Designing a minibinder against a bacterial histidine kinase

The target is a bacterial histidine kinase, and the sequence used here may be just one domain of it. The site is mostly helical, with a short stretch of loop and strand and the end of the chain.

Target sequence: MTENQLNTSKGNILVVDDKQENLHLLITMLSKQRYEVRPACSGTQALSAVRSICPDLILLDIMMPQMDGYEVCECLKSYEQTKDIPIIFVSALSETFDKVKAFSVGGVDYITKPFQAEEVLARVKTHLNMHRLQQQLAAQNDKQPNKN

The starting binder is a helical protein of 94 residues: MSIKEIMLKMIIDLAEEAIDELEEALDDPDKDFDELYDALFELIKKMRFMGYDKYAEKMIKVMEKMVKDPKNKDILKEFLDILEEVLDEVEDEL

Predicted structure:
């Protein structure tokens, strides 16, 4: 029962994209997999959404008016409370320079548009699992091995 | 085999793949770098996961140089040196 209740909440995901069509696609594919999904249609809205409820993972578009995805990521990485949230960039930008920049600002992965559901779901699952394992390993190493 | 050992072996495999790609690039100036960058991105992800952030940052900085000057053999050799250090560090933990 307890494990099933924890496993029915596969994760809280924030999807950030200034195009409604992309938000709808990502929400639909992630919700079908029982993720809890919230949209944000701008960089400032994304920052507000993170402050309201801290997500387990962010899918973040790069090219947005006013505040781009790199700026959102840099802002989140500057705060202790949000710096460890895994951020996957999702963008039509496909050049190696753009991908290197994504990792340089602290992103954990990069998905090129047009995206396929299988790829998005696989990368989200991978990074949620890796994040949880890293938290578990950190909790064990914070104190003597008898922790937990 | 522990989860830690599995992840460290994956890092070794990716570093060796990246070394092979870099050595081919030194010998062939027309070599496509797509497979090299794919291996490097996977390596960075796993190294950050395992707490090798210092090396991941070094790699990212050299990758920034590589995208600006991809035919520069000195930059490619700098990357090889970093990957050899990664192999030495990770193998010592196994």

One part of the site runs from target T96 to S104 and includes the nonpolar F97, V100 and F103. Next come G107, V108 and the acidic D109, then a helix bearing R123, H127, M130, L133, Q134 and L137. K147 and N148 end the chain. Every residue named below with a number of 96 or higher is the target's, and the rest are the binder's.

The structures and each gain or loss in binding are computed predictions, unconfirmed by measurement. Each round makes its swaps in the parent sequence, the best design so far, and is compared with it.

Round 1. Y37→F, F49→M, I60→R and E64→K come out far behind in the prediction. In the parent, Y37 rests on target T96 and F49 on M130, L133 and Q134, while I60 covers F103 and S104 and E64 hydrogen-bonds to S104. The variant has no reliable placement, so its contacts cannot be read. A charged arginine beside F103 is a plausible liability, but four swaps share the result.

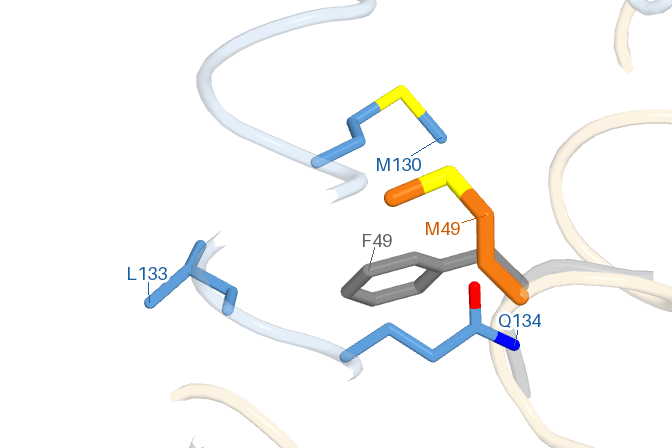
F49→M, laid onto the parent's pose by target M130, L133 and Q134, with the old side chain gray, the new one orange and the target's residues blue. The close-ups each come from a single predicted structure, whose polar contacts are dashed; the text counts only contacts that most of the models share.

Round 2. With F49→W and E64→K, the prediction is about level, and the parent stays. The larger ring in helix 2 keeps target M130 but loses L133 and the contact and backbone hydrogen bond with Q134. In helix 3, lysine only grazes V100 and S104. Neither lost hydrogen bond seems indispensable here.

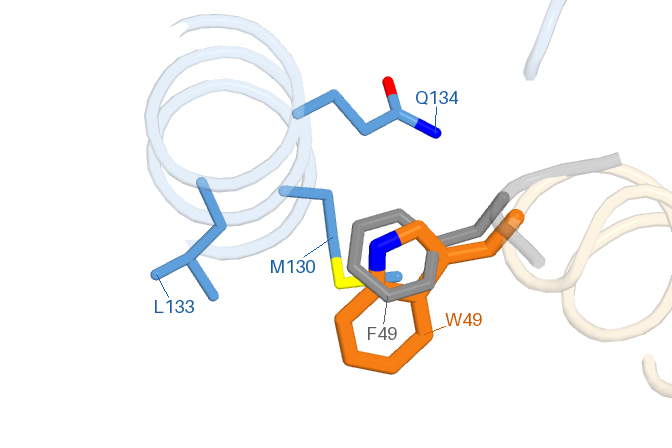
F49→W beside target M130, L133 and Q134.

Round 3. K45→Y, R48→M and E64→T put the design behind in the prediction. The binder takes a different pose. Tyrosine gives up the lysine's salt bridge to target D109, lying instead on V108, H127 and M130 and hydrogen-bonding to Q134. Methionine trades the arginine's bonds to the backbone of F103 and G107 for contact with T126 and H127, and T64 has no steady partner. The lost polar contacts may have helped set the original pose.

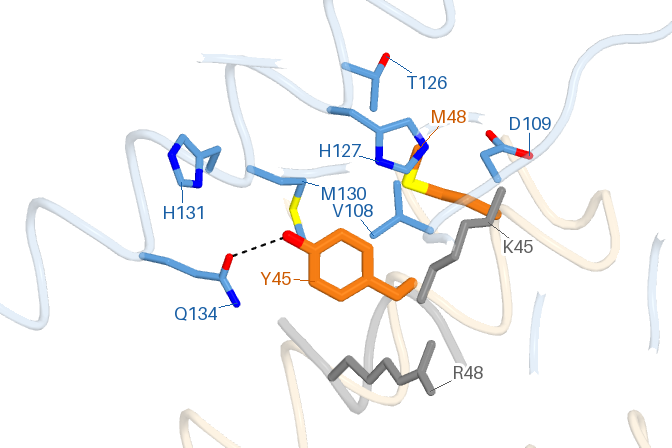
K45→Y and R48→M among target V108, D109, T126, H127, M130 and Q134.

Round 4. E42→Q, M63→L and E64→Q also come out behind in the prediction. Position 42 has no steady target contact in either form, and leucine sits on target V100 as methionine did. Q64 lies against V100 without the glutamate's hydrogen bond to S104. That bond was lost at no net cost in round 2, so the contacts do not fully explain the decline.

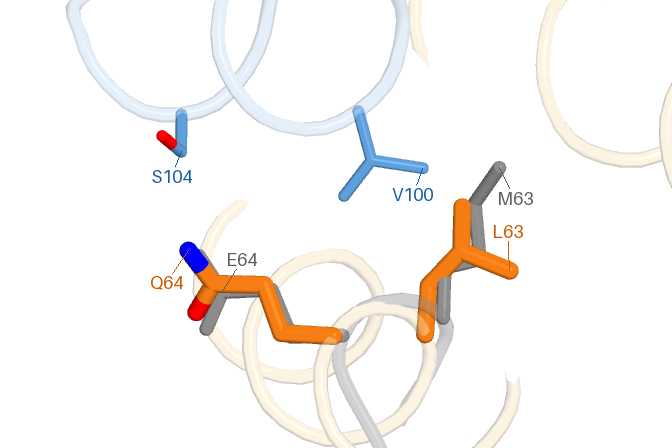
E64→Q and M63→L near target V100 and S104.

Round 5. The pair Y37→W and F49→V comes out ahead in the prediction and becomes the parent sequence. Both are in helix 2. Tryptophan keeps the tyrosine's contact with target T96 and also reaches V100, while the smaller valine still meets M130 and Q134. The broader ring may cover nonpolar surface better, though the two swaps are not tested apart.

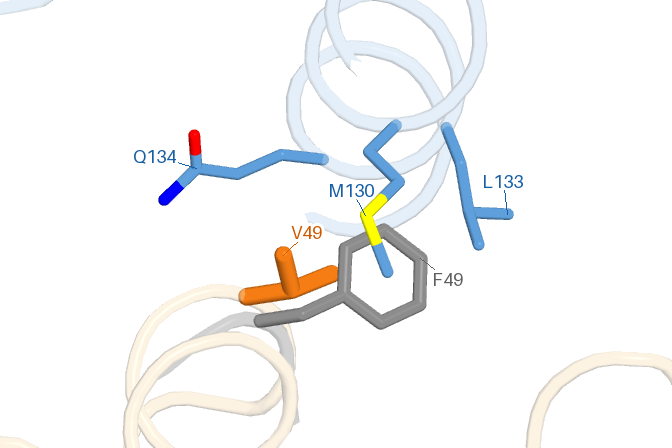
F49→V against target M130, L133 and Q134.

Round 6. I60→M, E64→I and E93→K leave the design behind in the prediction. Methionine touches target F103 and S104 just as isoleucine did. I64 cannot hydrogen-bond to S104 and only brushes it and V100. Position 93, in helix 4, has no steady target contact before or after. A looser fit along helix 3 is possible, but no single cause stands out.

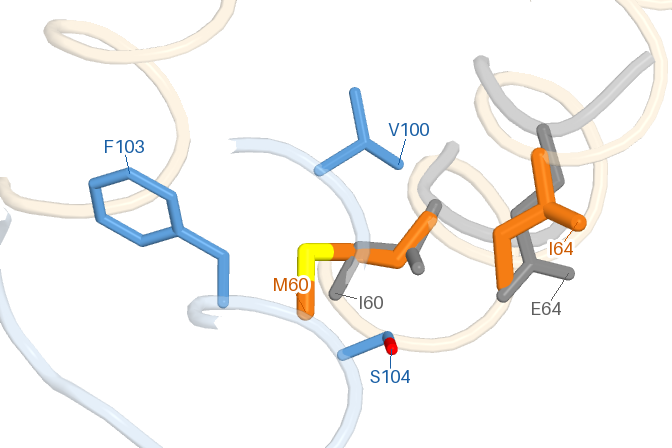
I60→M and E64→I facing target V100, F103 and S104.

Round 7. M7→L, K46→Y and V90→A come out ahead in the prediction, and all three are carried forward. K46 only skimmed target M130, whereas tyrosine settles against it, and neighbouring K45 now does too. Methionine's flexible, nonpolar side chain suits an aromatic partner, which may explain the gain. Position 7 shifts a faint contact from L133 to L137, and position 90 stays clear of the target.

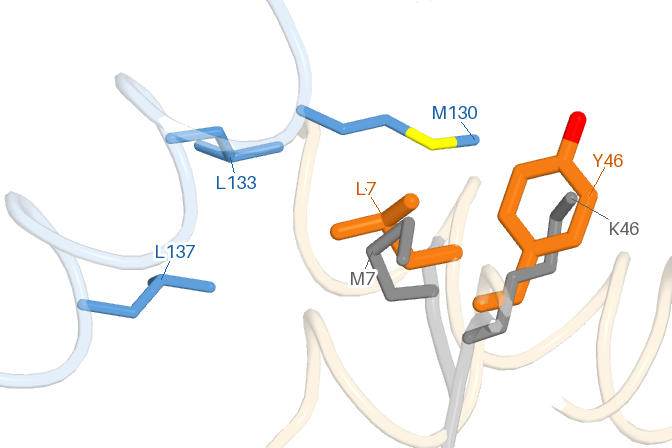
K46→Y and M7→L by target M130, L133 and L137.

Round 8. F41→Y, K45→R and V49→S fall far behind in the prediction. F41 lay across target K99, V100 and F103, and tyrosine loses V100. Arginine keeps the salt bridge to D109, and the unfavorable closeness to positive R123, but loses F103. Serine scarcely reaches M130 and Q134, where valine covered both and L133. Each swap gives up nonpolar contact, a likely shared cause.

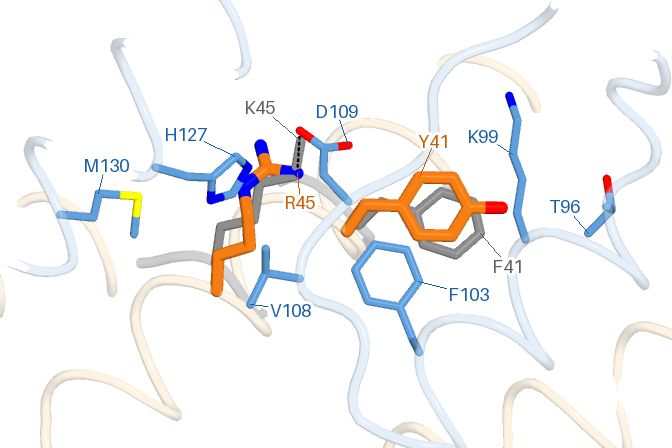
K45→R and F41→Y with target K99, F103, D109, H127 and M130.

Round 9. For I3→K, Y46→H, R48→E and E64→L, the prediction puts the variant far behind. No dependable pose emerges. In the parent, I3 meets target L133, Y46 covers M130, R48 bonds to the backbone of F103 and G107, and E64 bonds to S104. Glutamate cannot donate hydrogen bonds as arginine does, and lysine is a poor partner for leucine, but the contributions cannot be separated.

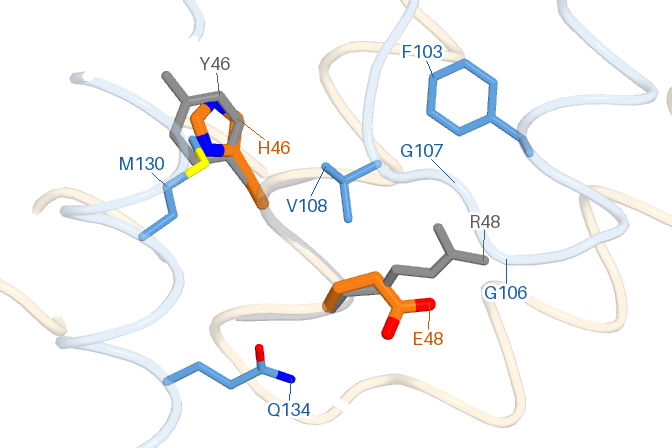
R48→E and Y46→H, laid onto the parent's pose near target F103, G107, V108, M130 and Q134.

Round 10. Y52→W, D53→H, A56→Y and V67→A move ahead in the prediction, giving a new parent sequence. Positions 52, 53 and 56 had no steady target contact. Now W52, in a loop, grazes target K147, and Y56 grazes F103 and G107, while H53 remains free. A67 keeps F97 but releases V100. Elsewhere, I44 gains contact with F103, E64 with V100 and R48 with V108, although R48 loses its bond to the F103 backbone. The gain may reflect a general resettling of the interface.

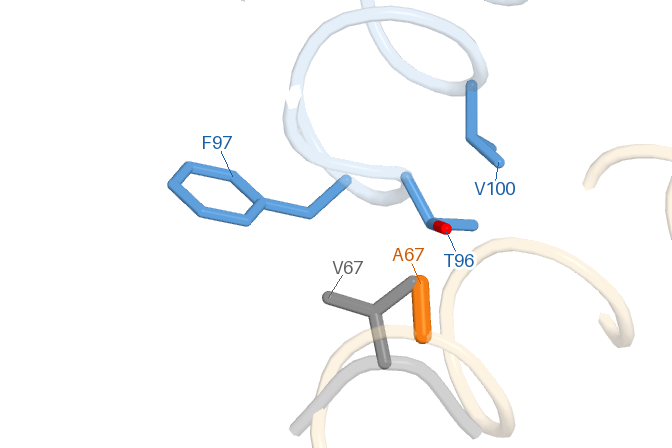
V67→A next to target T96, F97 and V100.

Round 11. K4→M, F41→H, W52→F and Y55→Q come out far behind in the prediction. Histidine keeps target F103, meets Y110 and hydrogen-bonds to D109, but leaves K99 and V100. Q55 loses the tyrosine's contact and backbone hydrogen bond with N148, F52 loses a faint touch on K147, and position 4 still grazes L137 and N141. K45 also leaves F103, and E64 no longer lies against S104. The new hydrogen bond apparently cannot offset so much lost packing.

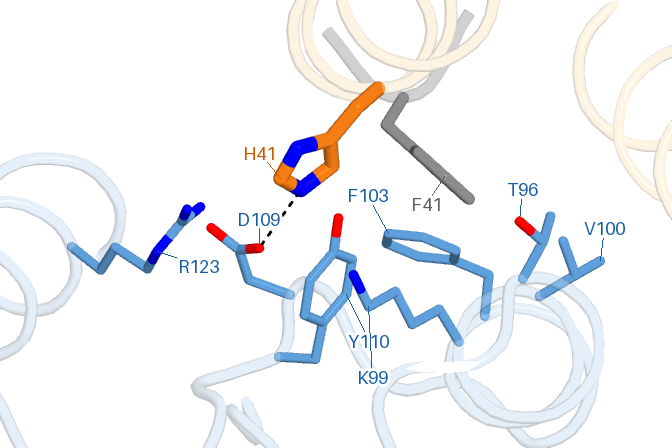
F41→H amid target K99, V100, F103, D109 and Y110.

Round 12. The prediction places L7→F, I60→V and E93→F behind the parent. F7 gains firmer contact with target L133 and L137, and Y56 bonds to the F103 backbone. However, the shorter V60 keeps S104 but loses F103, V49 leaves L133, and E64 stops resting on S104. In this parent E93 forms a salt bridge with K147, which phenylalanine can only lean on. These losses seem to outweigh the gains.

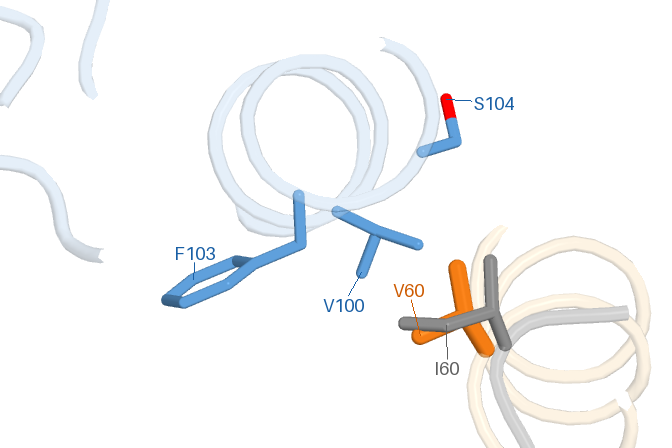
I60→V opposite target V100, F103 and S104.

Round 13. L40→G and I44→L finish about even in the prediction and are not kept. Leucine meets target F103 as isoleucine did, position 40 has no steady target contact, and Y56 again bonds to the F103 backbone. Either branched side chain seems to serve at 44. Glycine generally weakens a helix, but no net cost shows here.

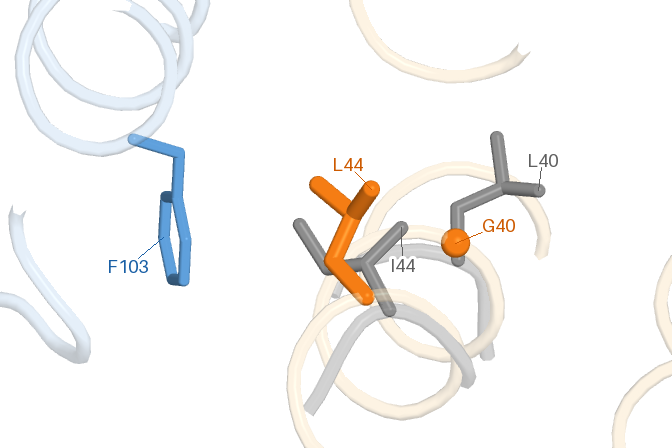
I44→L and L40→G, shown with target F103.

Round 14. R48→M with E93→Y comes out behind in the prediction. Methionine retains the contact with target V108 and makes a backbone hydrogen bond to Q134, and Y56 bonds to the F103 backbone. Y93 loses K147 altogether. As in round 12, the missing salt bridge is a candidate cause, though removing the arginine may matter too.

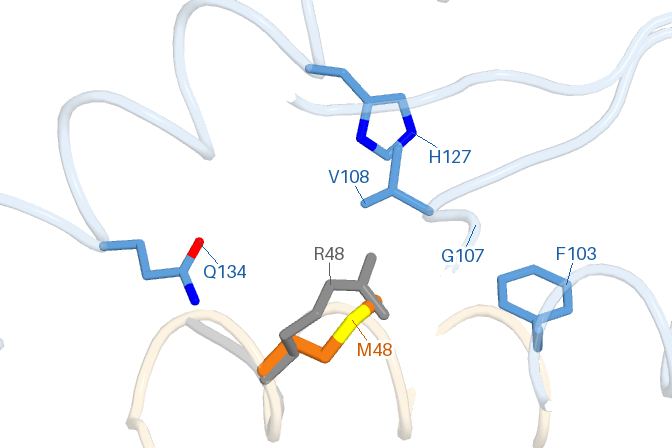
R48→M near target F103, G107, V108, H127 and Q134.

Round 15. L22→F, W37→F and Y55→F land far behind in the prediction. Position 22 stays away from the target, and F37 still touches target T96 and V100. F55 lacks only the tyrosine's hydroxyl, yet it loses N148, backbone hydrogen bond included. Both I44 and K45 come off F103, while D34 gains a hydrogen bond to T96. The spread of changes suggests a small shift in seating that no one swap can be blamed for.

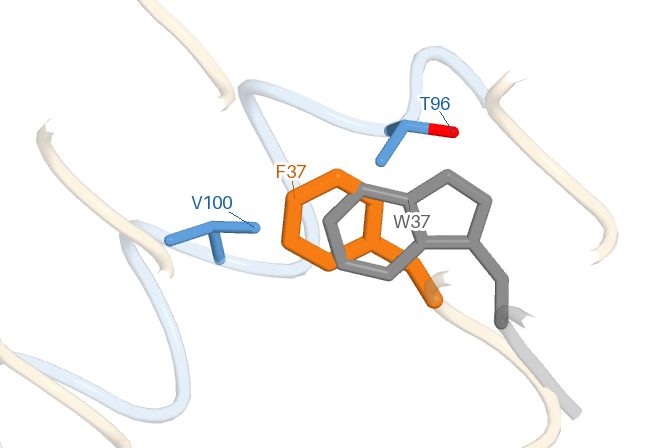
W37→F over target T96 and V100.

Round 16. W37→F, I44→L, V49→F and K54→D come out far behind in the prediction. F37 keeps target T96 and V100, and L44 keeps F103. F49 holds M130 and L133 while exchanging Q134 for L137, and D54 loses the lysine's contact with N148. These modest changes do not explain so large a drop. Phenylalanine at 37 recurs from rounds 1 and 15, which makes it suspect, though it is never tested alone.

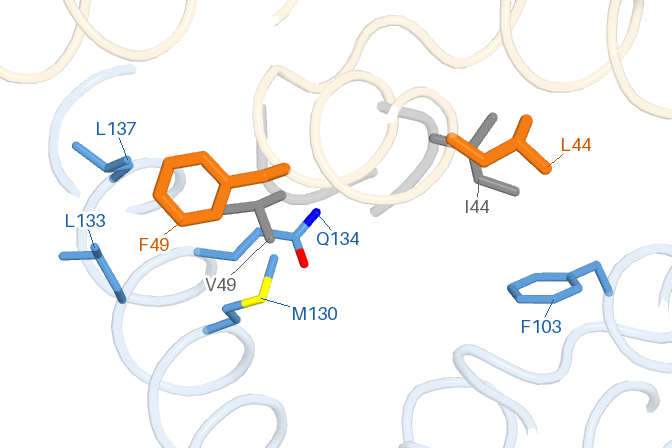
V49→F and I44→L with target F103, M130, L133, Q134 and L137.

Round 17. D38→E and K71→R leave the prediction essentially unchanged, and the parent stays. Both swaps preserve charge, and neither position, in helix 2 or in a loop, has steady contact with the target before or after. That fits the lack of effect.

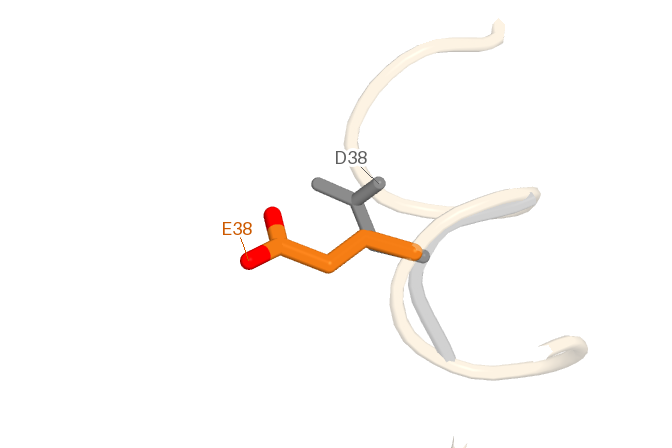
D38→E, with no target residue close enough to be drawn.

The best design is the one from round 10. It comes out far ahead of the start in the prediction, with a confidently modelled interface, and carries M7→L, Y37→W, K46→Y, F49→V, Y52→W, D53→H, A56→Y, V67→A and V90→A.

Final sequence: MSIKEILLKMIIDLAEEAIDELEEALDDPDKDFDELWDALFELIKYMRVMGWHKYYEKMIKVMEKMAKDPKNKDILKEFLDILEEVLDEAEDEL

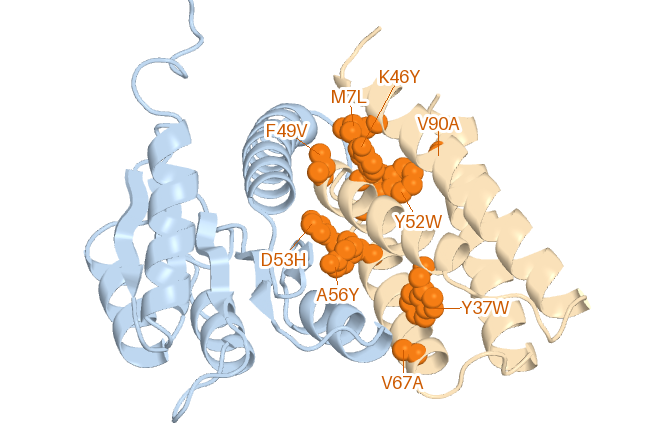
The whole final complex, with the target pale blue, the binder pale orange and the side chains that differ from the start as orange spheres.

Because the swaps come in groups, the preferences at single positions are inferences. The predictions favor broad nonpolar cover of target T96, F97, V100 and F103. Binder W37 and F41 supply aromatic rings, with isoleucine or leucine at 44, I60 and M63 alongside, and alanine apparently enough at 67. Against target M130, L133 and Q134, they favor an aromatic residue at 46 and a compact nonpolar one at 49, with I3 also meeting L133.

Around this core, the predictions favor keeping binder K45 paired with target D109, R48 beside V108 and E64 at S104, although lysine at 64 is tolerated in one pairing. At the target's tail, binder K54 and Y55 meet N148, and the acidic E89 and E93 pair with K147. The changes to avoid are those seen in designs predicted to fall behind: more polar side chains at 41, serine at 49, phenylalanine at 37, and replacement of K45, R48, Y55, I60 or E93. In these models, an added hydrogen bond does not make up for lost packing around target V100 and F103.